The tape measure chaperone presents a binder with a surface of mixed chemistry. Its helices expose aliphatic side chains and tyrosine rings among polar and charged groups, so a partner must cover the nonpolar parts without stranding the polar ones away from water.

Target sequence: MAKFNFVLGQLPDFKLPVTFTMPNGEDATIIFTVRHLSSKEVQDMYTKQGEMNDSDFITKIASGWNLEEEFNEENARKLVQYYPSAAYNLTATYIKALAGHRAKN

Starting minibinder, 86 residues: MSEEEKEQEIREFFAYFDARLAMSILRDMIKNNAPIELINVMFEHTKKAMKRIKKGEPRVYEILKEPFEELEKEYKEHVKEWEASQ

The predicted pose of the binder on its target:
Amino acid sequence: MAKFNFVLGQLPDFKLPVTFTMPNGEDATIIFTVRHLSSKEVQDMYTKQGEMNDSDFITKIASGWNLEEEFNEENARKLVQYYPSAAYNLTATYIKALAGHRAKN
Amino acid sequence: MSEEEKEQEIREFFAYFDARLAMSILRDMIKNNAPIELINVMFEHTKKAMKRIKKGEPRVYEILKEPFEELEKEYKEHVKEWEASQ
């Protein structure tokens, strides 16, 4: 019999597909590897630590992506600069997934 | 249509759908009684989009203003109910 094992605050990273519209009007999907942060950690990061820029938030909630480019601060800044909808939709999709709306059974 | 007009229409398209997605997620999270911390973040994230839209895509802002005000009222009522239940 499988047993649920709740490990508060240290659940494994998970894959998060994020779809957004590119400047040319075509849709694209980036698959991020994201950290399973607590609700309080995310709130503290987003609202109480001052206005964190979008690239800083990406590097704090994610540890990788399926792009050819290396996942790092510089390339996260480029993503935000060239594809701001990707950054916005990553945040929205991540919050939804943490709230328990991500695909799983 | 000028190149500037095409670029503005594309920005309006993104602004509209990005904001509508955020609002839809927030509404669902309230309905499903998600953790309050995440509801707070989603509201701030939605409000951030509305501020950007007001400056850069004012025609989209005029379309979304009333739906956002209704959602803001729902959010504030939800926070109040949550506080009363603690």

All structures and binding effects here are computed, not measured, and may be mistaken.

The binder meets the site with two helices. Helix 1 runs from target T21 and P23 past Y88 to I95, while helix 2 lies against both the S39 to D54 and the Y88 to A99 stretches of the target. Each design makes one change to the baseline, the best sequence so far.

## Design 1: L38Y

Against the baseline, the L38Y variant loses heavily on predicted affinity. Binder L38, in helix 2, nestles among target S39, I95, L98 and A99, a largely aliphatic setting. With tyrosine there, the binder cannot be placed reliably. A long, rigid ring ending in a hydroxyl probably fits this space poorly, and leucine stays.

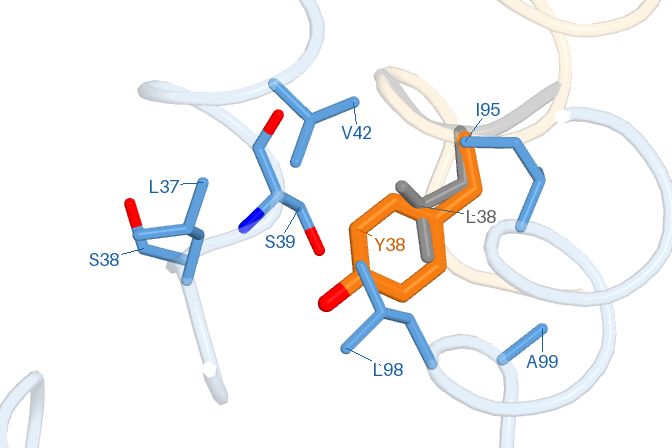
L38Y overlaid on the baseline pose near target S39, I95, L98 and A99, with the old side chain gray, the new one orange and target residues blue. Throughout, dashed lines are the polar contacts of just the one model drawn; the text counts only contacts that most of the models share.

## Design 2: E37N

The computed result for E37N is much weaker binding. Binder E37, in helix 2, rests against target S39, K40 and Q43, whereas the variant yields no dependable model of the complex. Asparagine is shorter and neutral, so it may forfeit both reach and a general attraction to the target's lysine. The change is dropped.

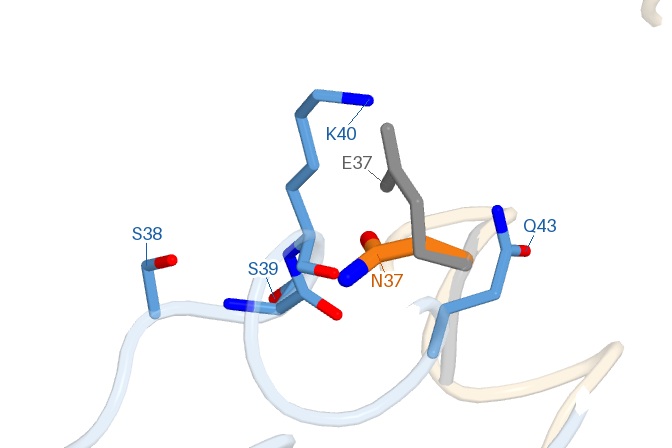
E37N overlaid on the baseline pose beside target S39, K40 and Q43.

## Design 3: F14W

Once F14W is in the sequence, affinity is predicted to be far lower. Binder F14, in helix 1, lies against target T21 and P23, where a strand gives way to a loop. The larger indole may crowd this spot, though the variant's placement is too uncertain to show a clash. The baseline stands.

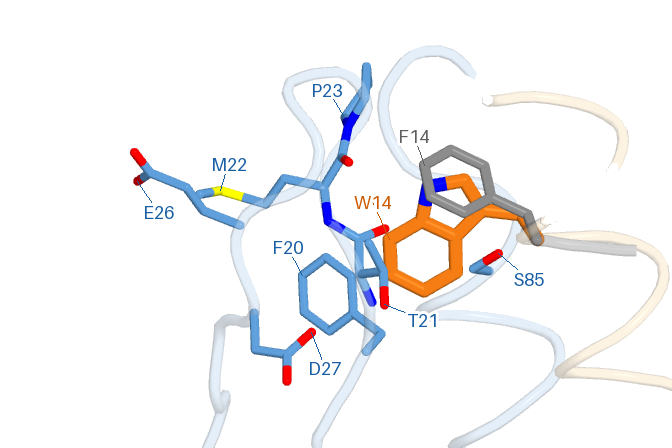
F14W superimposed on the baseline pose near target T21, M22 and P23.

## Design 4: M29V

M29V is expected to weaken the complex severely. From helix 1, binder M29 extends a flexible, nonpolar chain to target I95. Valine plausibly falls short of it, and its branching near the backbone is less favorable in a helix. No trustworthy bound arrangement emerges to test either idea, and methionine is retained.

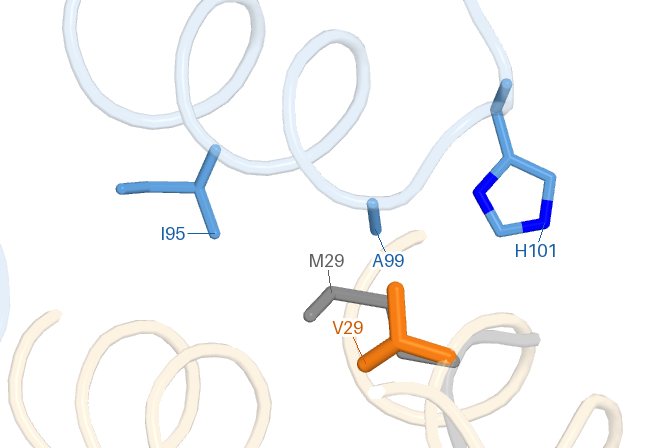
M29V superimposed on the baseline pose with target I95, A99 and H101.

## Design 5: L21N

The L21N variant beats the baseline on predicted affinity. Binder L21, in helix 1, only grazes target N89, and asparagine does the same, so the contacts do not explain the gain. An amide may simply suit this polar margin better than a hydrocarbon. L21N is carried forward.

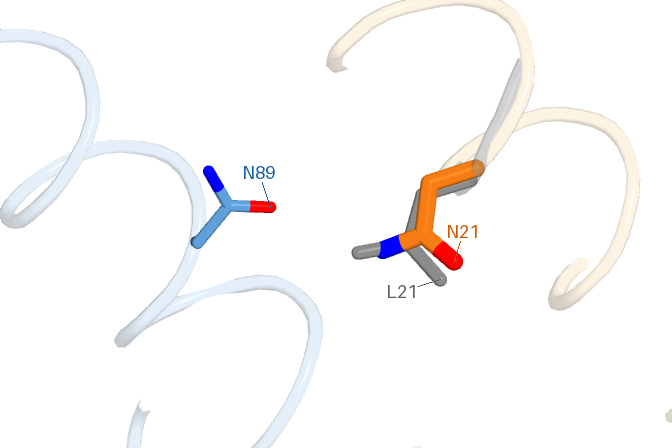
L21N beside target N89.

## Design 6: H45L

For H45L, the calculation gives weaker binding. Binder H45, in helix 2, sits among target Y46, Y88, T91 and A92, with a hydrogen bond to Y46 and backbone-mediated hydrogen bonding to Y88. Leucine touches the same neighbors but loses those bonds, which suggests that filling the space is only part of the imidazole's contribution. Histidine stays.

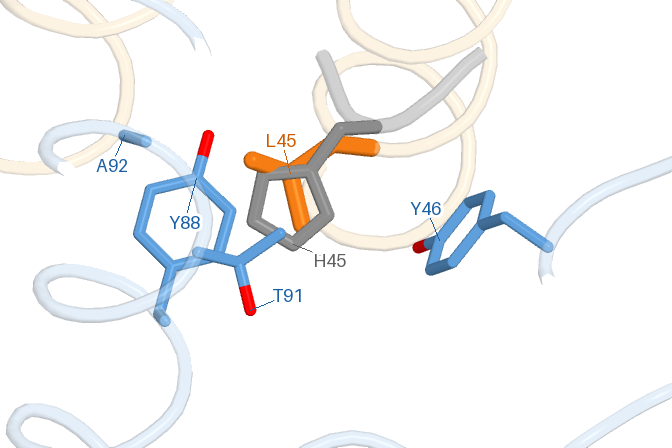
H45L among target Y46, Y88, T91 and A92.

## Design 7: L38I

With L38I in place, predicted affinity falls sharply. The binder's leucine fits against target S39, I95, L98 and A99, but its isomer leaves the binding geometry unresolved. Since tyrosine also fares badly here, the site appears to select for leucine's shape, and matching its volume is not enough. The change is set aside.

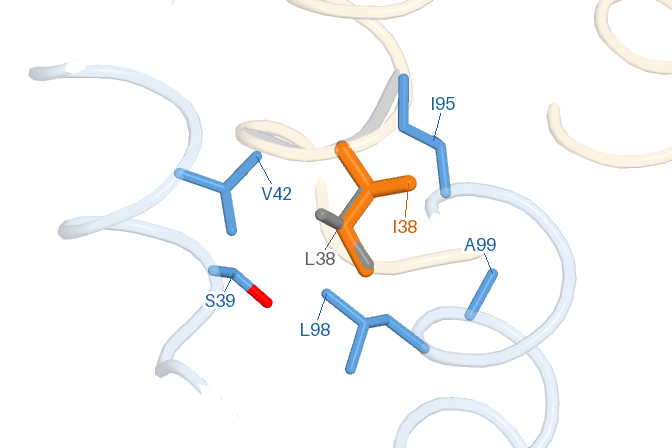
L38I mapped onto the baseline pose among target S39, V42, I95, L98 and A99.

## Design 8: A22M

A22M is expected to destabilize the complex greatly. Binder A22, in helix 1, meets target Y88 with just a methyl group. The methionine variant has no credible docked structure, perhaps because a longer side chain interferes with the close approach of the helices. Alanine remains.

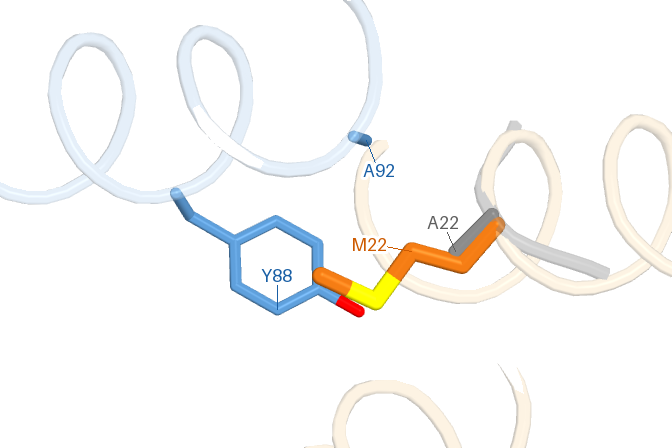
A22M mapped onto the baseline pose next to target Y88 and A92.

## Design 9: E44L

Compared with the baseline, E44L wins on modelled affinity. Binder E44, in helix 2, contacts target Y46 and T47 without forming a salt bridge. Leucine keeps only the Y46 contact, while binder L38 gains one with target V42. A nonpolar side chain probably covers the tyrosine ring at less cost than a carboxylate, which prefers to stay hydrated. E44L joins L21N in the baseline.

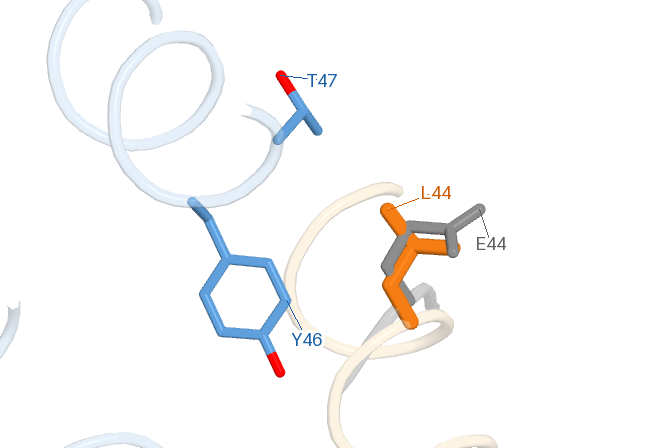
E44L beside target Y46 and T47.

## Design 10: A22W

Binding computed for A22W is far weaker. Where the binder's alanine touches only target Y88, tryptophan also reaches A92 and N89, hydrogen-bonding to the latter, and binder R52 gains packing and a hydrogen bond with target Y88. However, binder D18 loses its contact with target Y88 and its hydrogen bond to N89, and binder I25 parts from target A92. As with methionine, added bulk seems to disturb the surrounding fit. Alanine is kept.

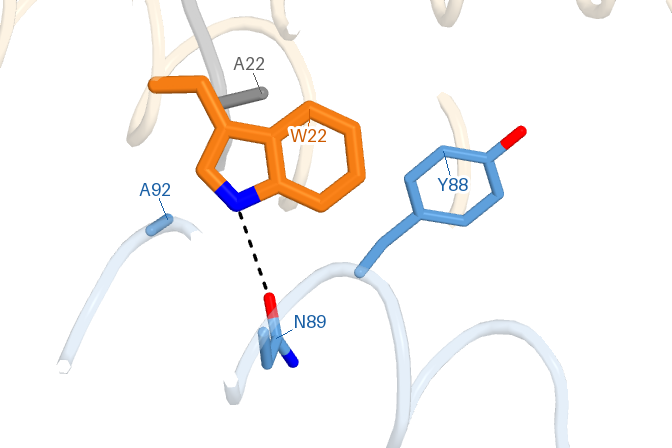
A22W with target Y88, N89 and A92.

## Design 11: H45D

Once H45D is introduced, expected affinity is much lower. The binder's histidine is hydrogen-bonded to target Y46 and Y88, whereas the aspartate variant cannot be positioned with any certainty. A short, charged side chain would likely fill this space poorly and pay heavily for shedding water. The baseline is unchanged.

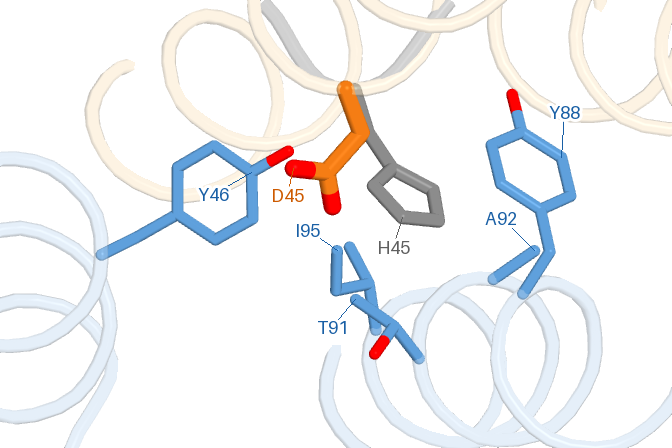
H45D overlaid on the baseline pose among target Y46, Y88, T91, A92 and I95.

## Design 12: A49F

A49F is predicted to weaken the complex markedly. At this helix 2 position, alanine and phenylalanine both touch target Y88. With the ring present, binder R52 regains a salt bridge to target D54, but binder L38 loses target V42, and binder H45 loses a backbone hydrogen bond with target Y88. The extra volume may shift the helix out of its seat. The change is discarded.

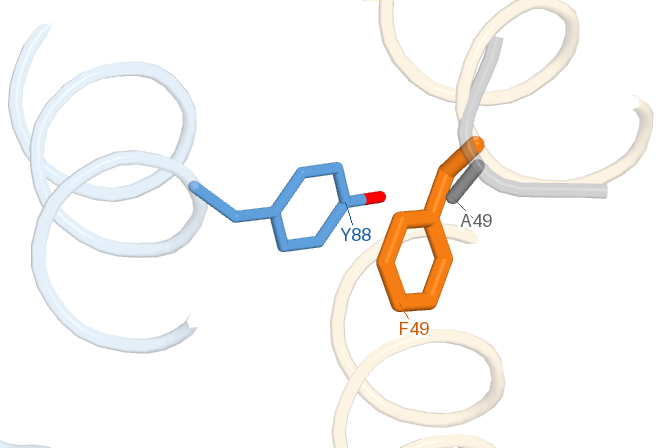
A49F against target Y88.

## Design 13: E37R

The E37R variant falls far behind the baseline in predicted affinity. The binder's glutamate lies along target S39, K40 and Q43, and no reliable complex is obtained with arginine. Repulsion from the lysine is plausible, but neutral asparagine also does badly, so loss of the carboxylate may be the common cause. Glutamate stays.

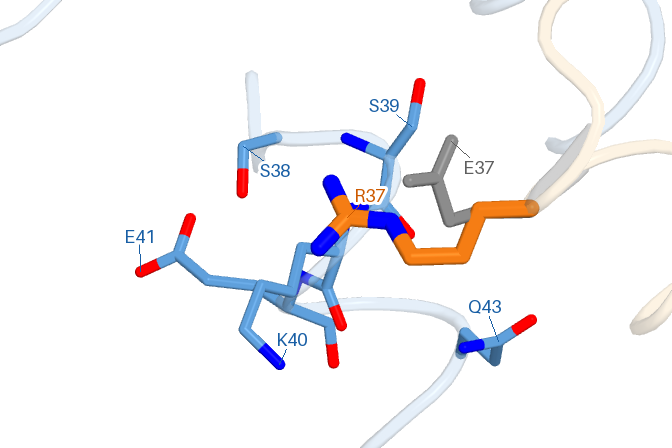
E37R superimposed on the baseline pose near target S39, K40, E41 and Q43.

## Design 14: F14I

For F14I, the computed outcome is tighter binding. In the current baseline, binder F14 touches only target P23. Isoleucine contacts target T21 instead, and binder I10 now meets target N24. Taken with the tryptophan result, this suggests that a compact side chain lets helix 1 settle better against the strand and loop. F14I is carried forward.

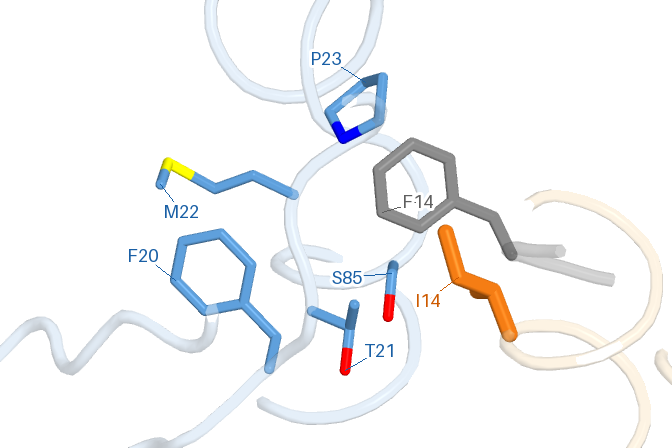
F14I near target T21, M22 and P23.

## Design 15: H45M

With H45M in the sequence, modelled affinity is lower. Methionine preserves packing against target Y88, T91 and A92 but gives up the Y46 contact and histidine's hydrogen bonds. Elsewhere, binder N32 gains a hydrogen bond to target H101, and binder M29 loses target A99. As with leucine, nonpolar packing seems an incomplete substitute for the imidazole, which is retained.

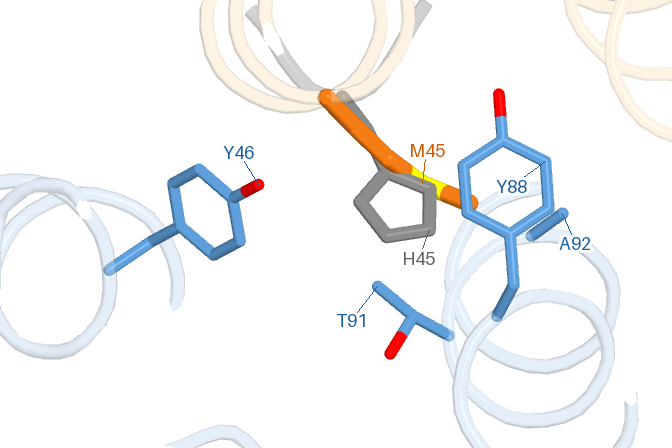
H45M among target Y46, Y88, T91 and A92.

## Design 16: V41M

V41M is expected to loosen the complex. Binder V41, in helix 2, is surrounded by target V42, Q43, Y46 and I95. Methionine reaches target F57 but loses Q43, and the hydrogen bond from binder N40 to that glutamine also disappears. The longer reach apparently fails to repay the local disruption, so valine stays.

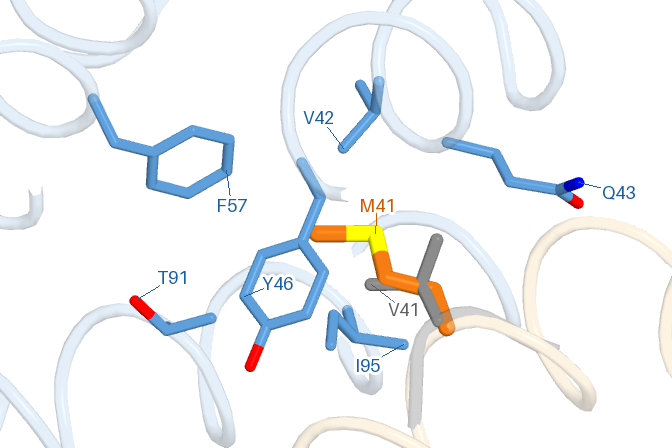
V41M with target V42, Q43, Y46, F57 and I95.

## What the target asks of a binder

The best design of the series combines L21N, E44L and F14I, and is predicted to bind far better than the starting sequence.

Final sequence: MSEEEKEQEIREFIAYFDARNAMSILRDMIKNNAPIELINVMFLHTKKAMKRIKKGEPRVYEILKEPFEELEKEYKEHVKEWEASQ

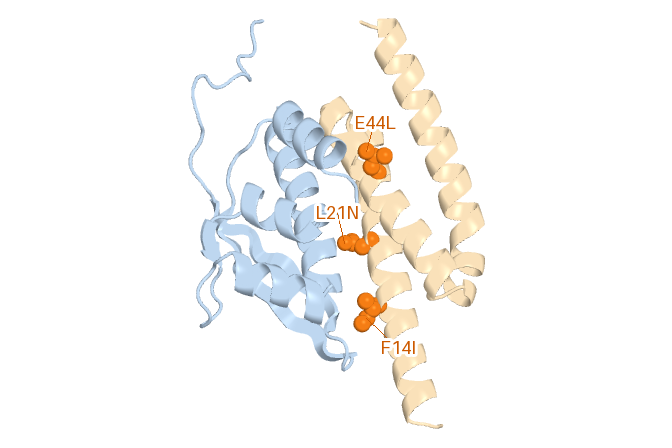
The final complex, with the target pale blue, the binder pale orange and the side chains changed by F14I, L21N and E44L as orange spheres.

The predictions favor a closely fitted nonpolar core around target I95, formed by binder M29, L38, V41 and M42, with binder I25 alongside on target A92 and K96. Among the residues compared, they prefer methionine's reach at 29, leucine's shape at 38 and valine's compactness at 41. Histidine is favored at binder position 45, where it combines packing with hydrogen bonds to target Y46 and Y88, and alanine at 22 and 49, both facing target Y88.

Around this core, the predictions favor a binder with glutamate at 37, leucine at 44, isoleucine at 14 and, for less evident reasons, asparagine at 21. The final model also pairs binder D18 with target S85 and N89, binder N40 with target Q43, and binder K48 with target D54, though no change tests these positions directly.

The changes to avoid in the binder are added bulk at 14, 22 and 49, reshaped side chains at 29, 38 and 41, and loss of the carboxylate at 37 or the imidazole at 45. On this surface, the predictions favor side chains that preserve their neighbors' fit over larger ones that add contacts at their neighbors' expense.